Student: The target is an ACT domain-containing protein from a Candidatus Bathyarchaeota archaeon. Where does this 82-residue minibinder sit on it?

Target: MNYLSNTKIIRETVERNGKVFSAFYLEFRNACVLFLSEGADSLGTLSVSIPKRTGMGGLTASSILLGDRNIVAAKLLAERLSDIVGKVALVSVFTRTADDMEASRTFLELMKKVVAKKEEKE

Starting binder: MFPLRLTEEEERNLRRKALEFAEESGDPTEDDLEGLALTFGVVYYVLALGNGATEEEARRAFEEKREEFLEEFREERRRLRQ

Predicted structure:
Amino acid sequence: MNYLSNTKIIRETVERNGKVFSAFYLEFRNACVLFLSEGADSLGTLSVSIPKRTGMGGLTASSILLGDRNIVAAKLLAERLSDIVGKVALVSVFTRTADDMEASRTFLELMKKVVAKKEEKE
Amino acid sequence: MFPLRLTEEEERNLRRKALEFAEESGDPTEDDLEGLALTFGVVYYVLALGNGATEEEARRAFEEKREEFLEEFREERRRLRQ
């Protein structure tokens, strides 16, 4: 069947310091994808994480798949999202003019809004 | 809309990093591999749309890449278990 037709989609925005930041979130039964962008939706640094499991097996929390900006934010956000929703999570982080601190804070806020909105509808 | 395009080198690196992550994640379940493959399907879906593909073309790219990555993850898992 068509996975994309059955995907739950959530969008959120925040405005800060004259800039617009957006989240575009897709959820499947066993995975989720979160695009975090300053300005228009854009693909940025990609990070992926698998949720921690009860066992003590191999522990790679997250990995950068593409990109060299916002590395710390991308890894942190993927790890947190994966742990919160209990699924494989891929996160894209794109900035234009925002510095690392502004971007990290704002994107964390956006992720929290997405999670709150997701739980409201479940 | 995503106005970003991957070069052939970037795409090869993405694939390599994805396989390395799957290996380093311990003993991923089949459900984990299916989920991981889905996330790459989404990446190629949005890349296709950003490059001017129609919705139908982007959905085909999604399914094609999802299946391609999943089979590669399964093959790597079989290799490691030998």

Tutor: Its three helices cover a largely hydrophobic stretch of the target's strands, along with neighbouring loops and a short N-terminal helix. Every structure and effect on binding here is computed, not measured. Each step makes one or more swaps in the template, the best design so far.

Student: Which way does L36→F shift affinity?

Tutor: Downward; predicted affinity drops. In the binder's second helix, L36 rests against target V88. Phenylalanine keeps that contact and reaches target V48 and I50 too, so touching more residues need not mean fitting better.

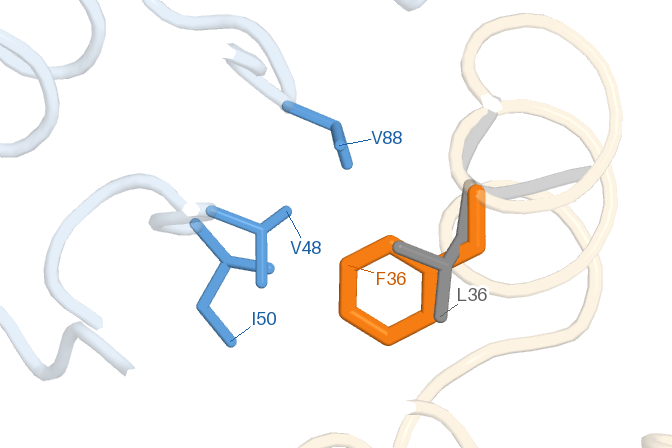
L36→F, with the old side chain gray, the new one orange, and target V48, I50 and V88 blue. Here and below, any dashes link polar atoms that lie close in one sampled model; the description keeps to bonds found in a majority of the models.

Student: Is the P3→F version a better binder than the template?

Tutor: No, they are predicted to be on par. The proline, in the binder's opening loop, grazes target D41 and S42. Phenylalanine settles against S42, which probably offers a ring little hydrophobic surface. P3 stays.

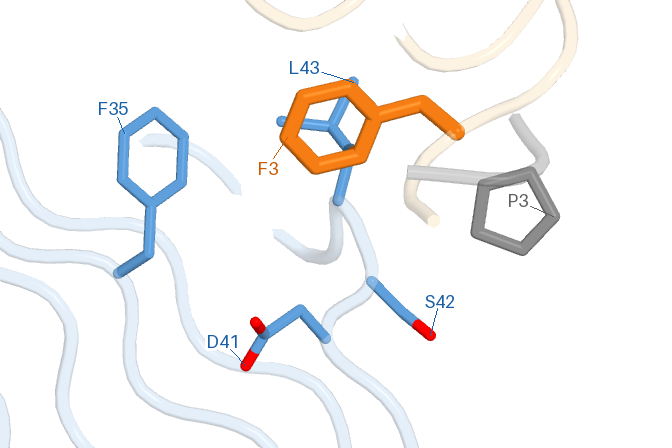
P3→F beside target F35, D41, S42 and L43.

Student: What does V42→I do to binding?

Tutor: It reduces predicted binding. From the second helix, V42 nestles among target L26, F28, V33 and F35. Isoleucine loses L26, although binder D32 gains target I50. The extra carbon may not fit this snug patch.

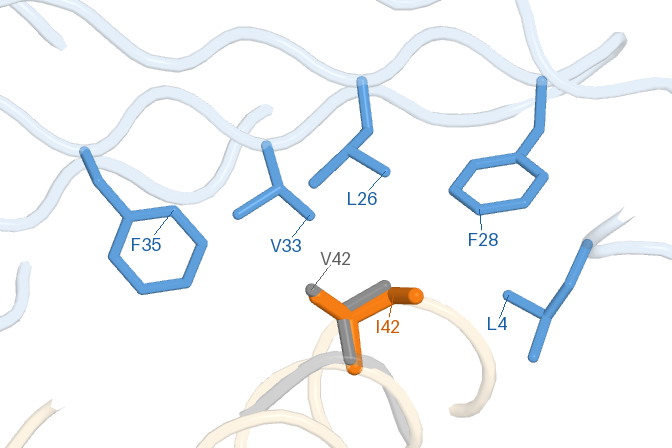
V42→I among target L26, F28, V33 and F35.

Student: Is binding preserved, improved or reduced after L14→F + L36→P + R59→S?

Tutor: Greatly reduced, in the prediction. In the template, L14 meets target L65, L36 meets V88, and R59 hydrogen-bonds to target N2 and leans on L4. The variant cannot be placed reliably. Proline may disrupt the second helix, but no swap is isolated.

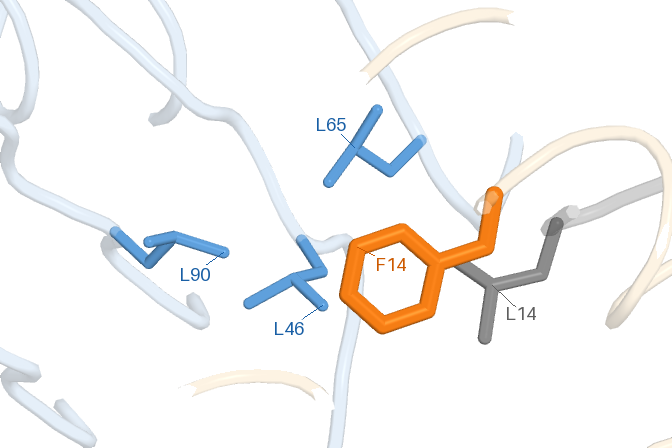
L14→F near target L46, L65 and L90.

Student: Where does F21→W send affinity?

Tutor: Sharply downward, as modelled. F21, in the first helix, lies across target V48, S49, I50, S62 and S63. Tryptophan loses S62, while binder L36 and L47 come away from target V88 and L43. The larger ring may push the binder out of register.

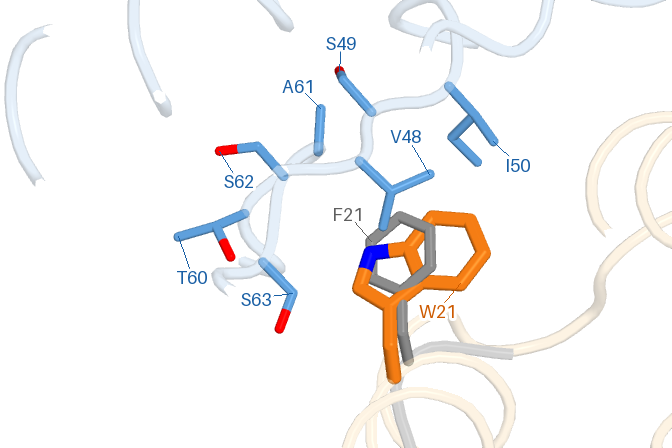
F21→W against target V48, S49, I50, S62 and S63.

Student: Does L6→P make a better binder?

Tutor: No, a far poorer one is predicted. Binder L6 only brushes target L66; proline has no lasting contact, and binder V42 loses target L26. Such small losses hardly explain the drop, though proline could distort the opening loop.

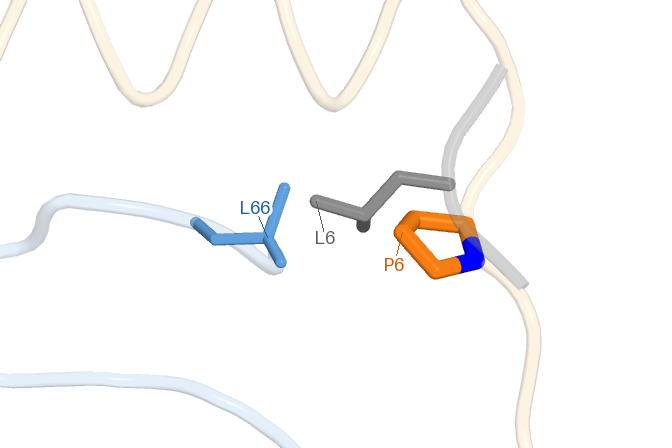
L6→P near target L66.

Student: Sum up the effect of L36→A.

Tutor: Much weaker predicted binding. Alanine scarcely reaches target V88, which leucine covered, and binder E10 loses target L66. A methyl group seems too small to fill this space.

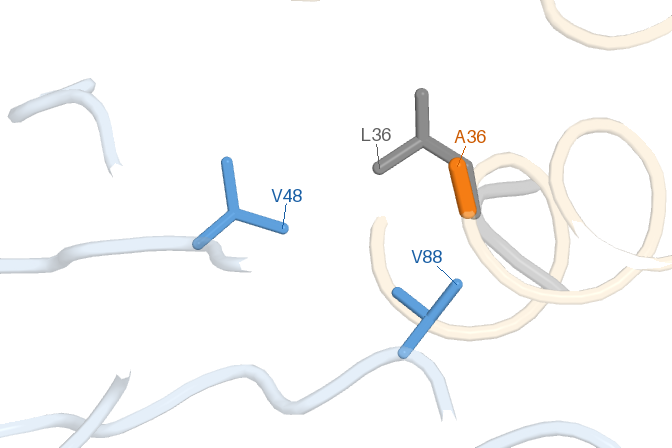
L36→A beside target V48 and V88.

Student: How does binding fare after R5→P + E10→Q + T39→V?

Tutor: It is predicted to weaken. Binder position 5 has no stable contact either way. Glutamine at 10 gives up target L66, while valine at 39 keeps threonine's partners, target V33 and L90, and adds V88. The costs of these swaps cannot be separated.

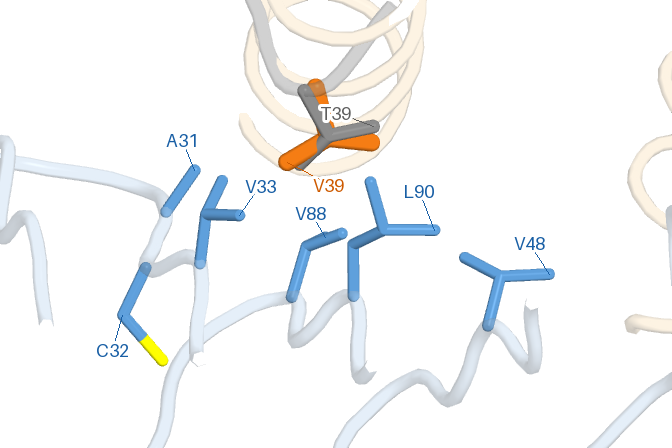
T39→V among target V33, V88 and L90.

Student: In which direction does E34→Q + L36→M + Y45→V move affinity?

Tutor: Steeply downward, by prediction. Q34 gains a hydrogen bond to target R29, M36 adds target I50, and binder V46 reaches target L43. However, V45 loses tyrosine's contact with target L4, and binder F2 leaves target F35, D41 and S42. The losses apparently outweigh the gains.

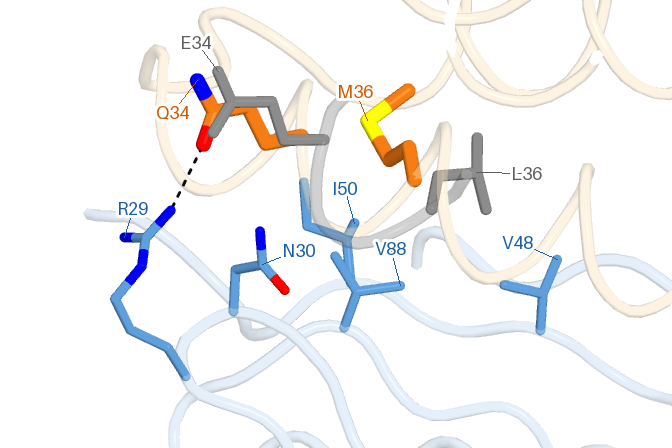
L36→M and E34→Q with target R29, N30, I50 and V88.

Student: Does P3→T + F21→L + L36→R beat the template?

Tutor: No, it is expected to bind far more poorly, and no dependable bound arrangement emerges. Leucine removes the ring lying on target V48 and its neighbours, and arginine brings charge toward hydrophobic V88. Either could hurt, as could changing the loop proline.

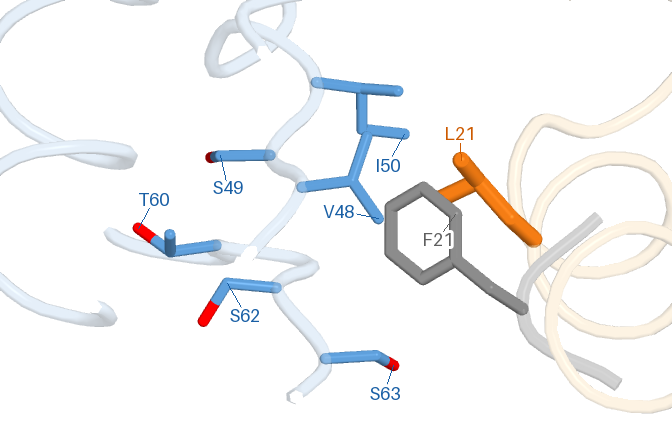
F21→L near target V48, I50, S62 and S63.

Student: What is the consequence of G26→L?

Tutor: Predicted binding is essentially unaltered. This binder loop glycine has no regular partner, whereas leucine reaches target M56. That contact may be too peripheral to matter, and G26 stays.

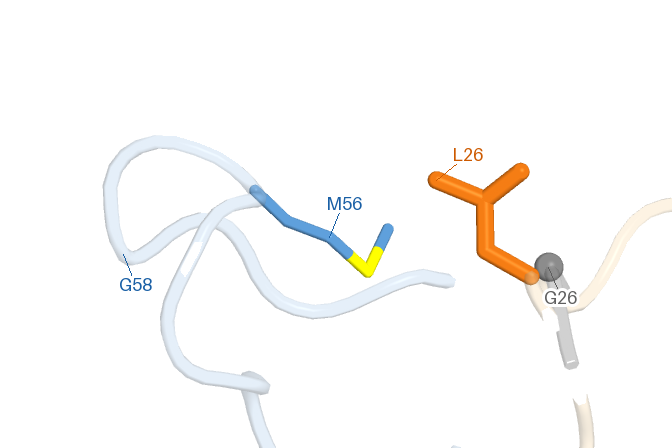
G26→L beside target M56 and G58.

Student: Does D32→E preserve, improve or reduce binding?

Tutor: It improves predicted binding. Near the start of the second helix, D32 forms a salt bridge with target R53. Glutamate keeps the bridge and also touches target V88, probably thanks to its extra methylene. E32 joins the template.

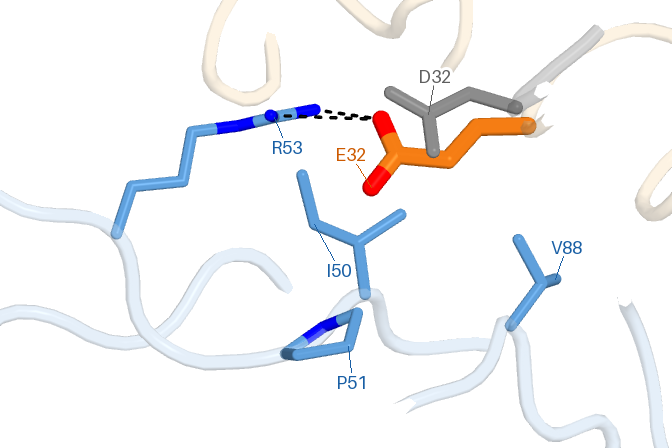
D32→E with target I50, R53 and V88.

Student: Which way does affinity go with F2→V + G26→K + L36→A?

Tutor: Far downward, as computed, with no trustworthy placement. In the template, F2 lies on target L43 and G44, G26 skims target R53, and L36 meets V88. Lysine might repel R53, and both other swaps shrink hydrophobic side chains. L36→A was already very costly alone.

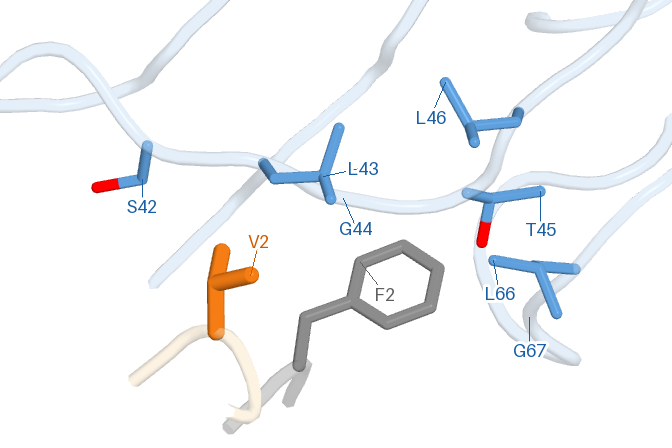
F2→V near target L43, G44 and L66.

Student: With E32 in place, is the L36→F version the better binder?

Tutor: No, it is again predicted to be poorer. The ring trades target V88 for V48, while binder E32 loses V88 and binder V43 loses target L90. Its bulk seems to unsettle neighbouring contacts.

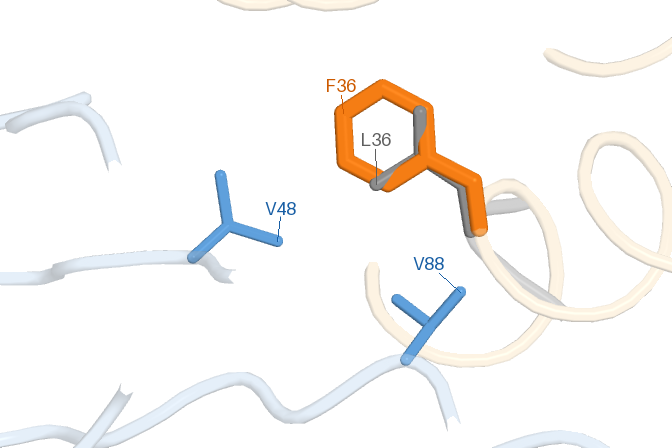
L36→F with target V48 and V88.

Student: Summarise what V42→A does.

Tutor: It reduces modelled binding. Alanine keeps target V33 but loses L26, F28 and F35. Binder L38 and V46 pick up target A31 and F24 without making up the difference. Since isoleucine also fell short, valine appears to be the size this patch suits.

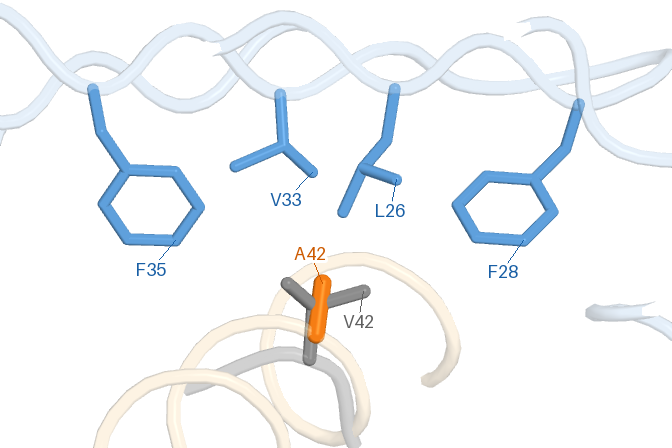
V42→A among target L26, F28, V33 and F35.

Student: What becomes of binding after F2→L + D27→Y + G35→L?

Tutor: It is predicted to fall greatly, leaving the complex uncertain. F2 had rested on target L43 and G44, D27 had grazed target R53, and G35 target N30 and A31. Leucine may not fit where glycine sat, but that remains a guess.

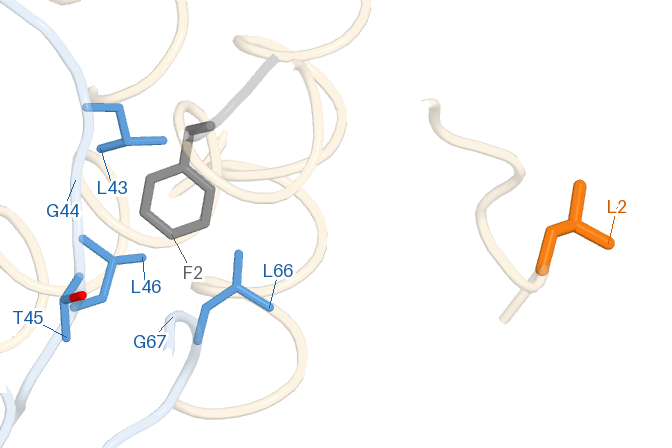
F2→L, with the variant laid onto the earlier design's pose, near target L43, G44 and L66.

Student: How does F2→N + N13→K + L36→F shift affinity?

Tutor: Upward; predicted affinity rises, and all three swaps enter the template. Binder N2 lets go of target L43 and G44. Binder P3 now makes a backbone-to-backbone hydrogen bond with L43 and touches target F94, and binder L6 settles on L43. K13 only skims target L65 and L66.

F36 again trades target V88 for V48, with the same neighbouring losses, and binder V42 loses target F35. Because L36→F alone hurt, the other swaps presumably compensate, perhaps by letting the opening loop reseat, but neither is tested alone.

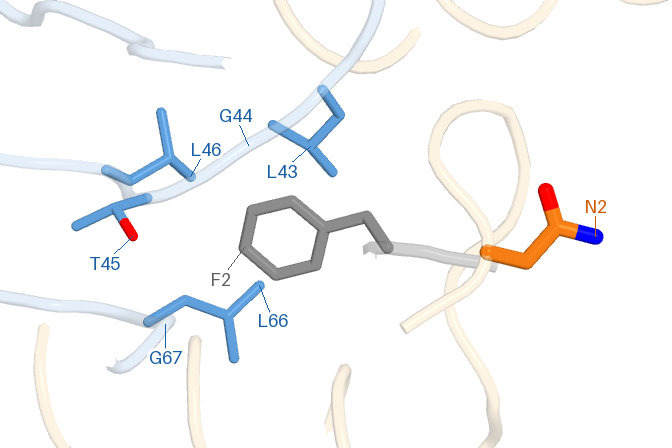
F2→N near target L43, G44 and L66.

Student: Is K17→E + F21→Y + L47→E better than this template?

Tutor: No, its predicted binding is far poorer. Position 17 still touches target L65. Y21 hydrogen-bonds to the backbone of target I50 and A61 but no longer lies against S49 and I50. E47 loses leucine's hold on target L43, and binder P3's hydrogen bond disappears. Charge in place of a hydrophobic contact is a plausible cause, though not an isolated one.

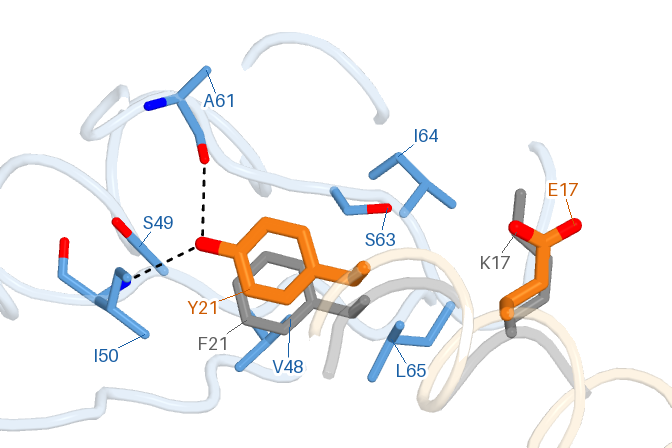
F21→Y and K17→E with target V48, I50, A61 and L65.

Student: Which design is best overall?

Tutor: The one carrying F2→N + N13→K + D32→E + L36→F. It is predicted to bind better than the start, with a confidently modelled interface.

Final binder: MNPLRLTEEEERKLRRKALEFAEESGDPTEDELEGFALTFGVVYYVLALGNGATEEEARRAFEEKREEFLEEFREERRRLRQ

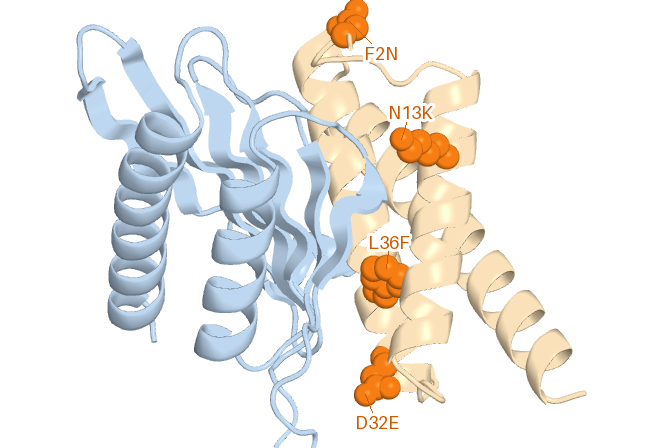
The final complex, with the target pale blue, the binder pale orange, and side chains that differ from the start as orange spheres.

Student: What does this target want from a binder?

Tutor: The predictions favor a largely hydrophobic second helix, with L38, T39, F40, V42, V43, Y45, V46 and L47 facing the target and valine preferred at 42. From the first helix, F21 lies across target V48 to I50, while L14 and K17 cover target L65. From the third, R59, F62 and R66 cover target Y3 and L4. Position 36 prefers leucine among single swaps; phenylalanine succeeds only alongside N2 and K13.

At the edges, they favor an opening loop that can hydrogen-bond to the backbone of target L43, and acidic side chains near target arginines. Binder D31 pairs with R29, and glutamate at 32 helped when introduced, although its bridge to R53 is not a steady contact in the final complex. They argue against alanine at 36, resizing 42, tryptophan at 21 and proline at 6, and, less certainly, against charge at 36 or 47.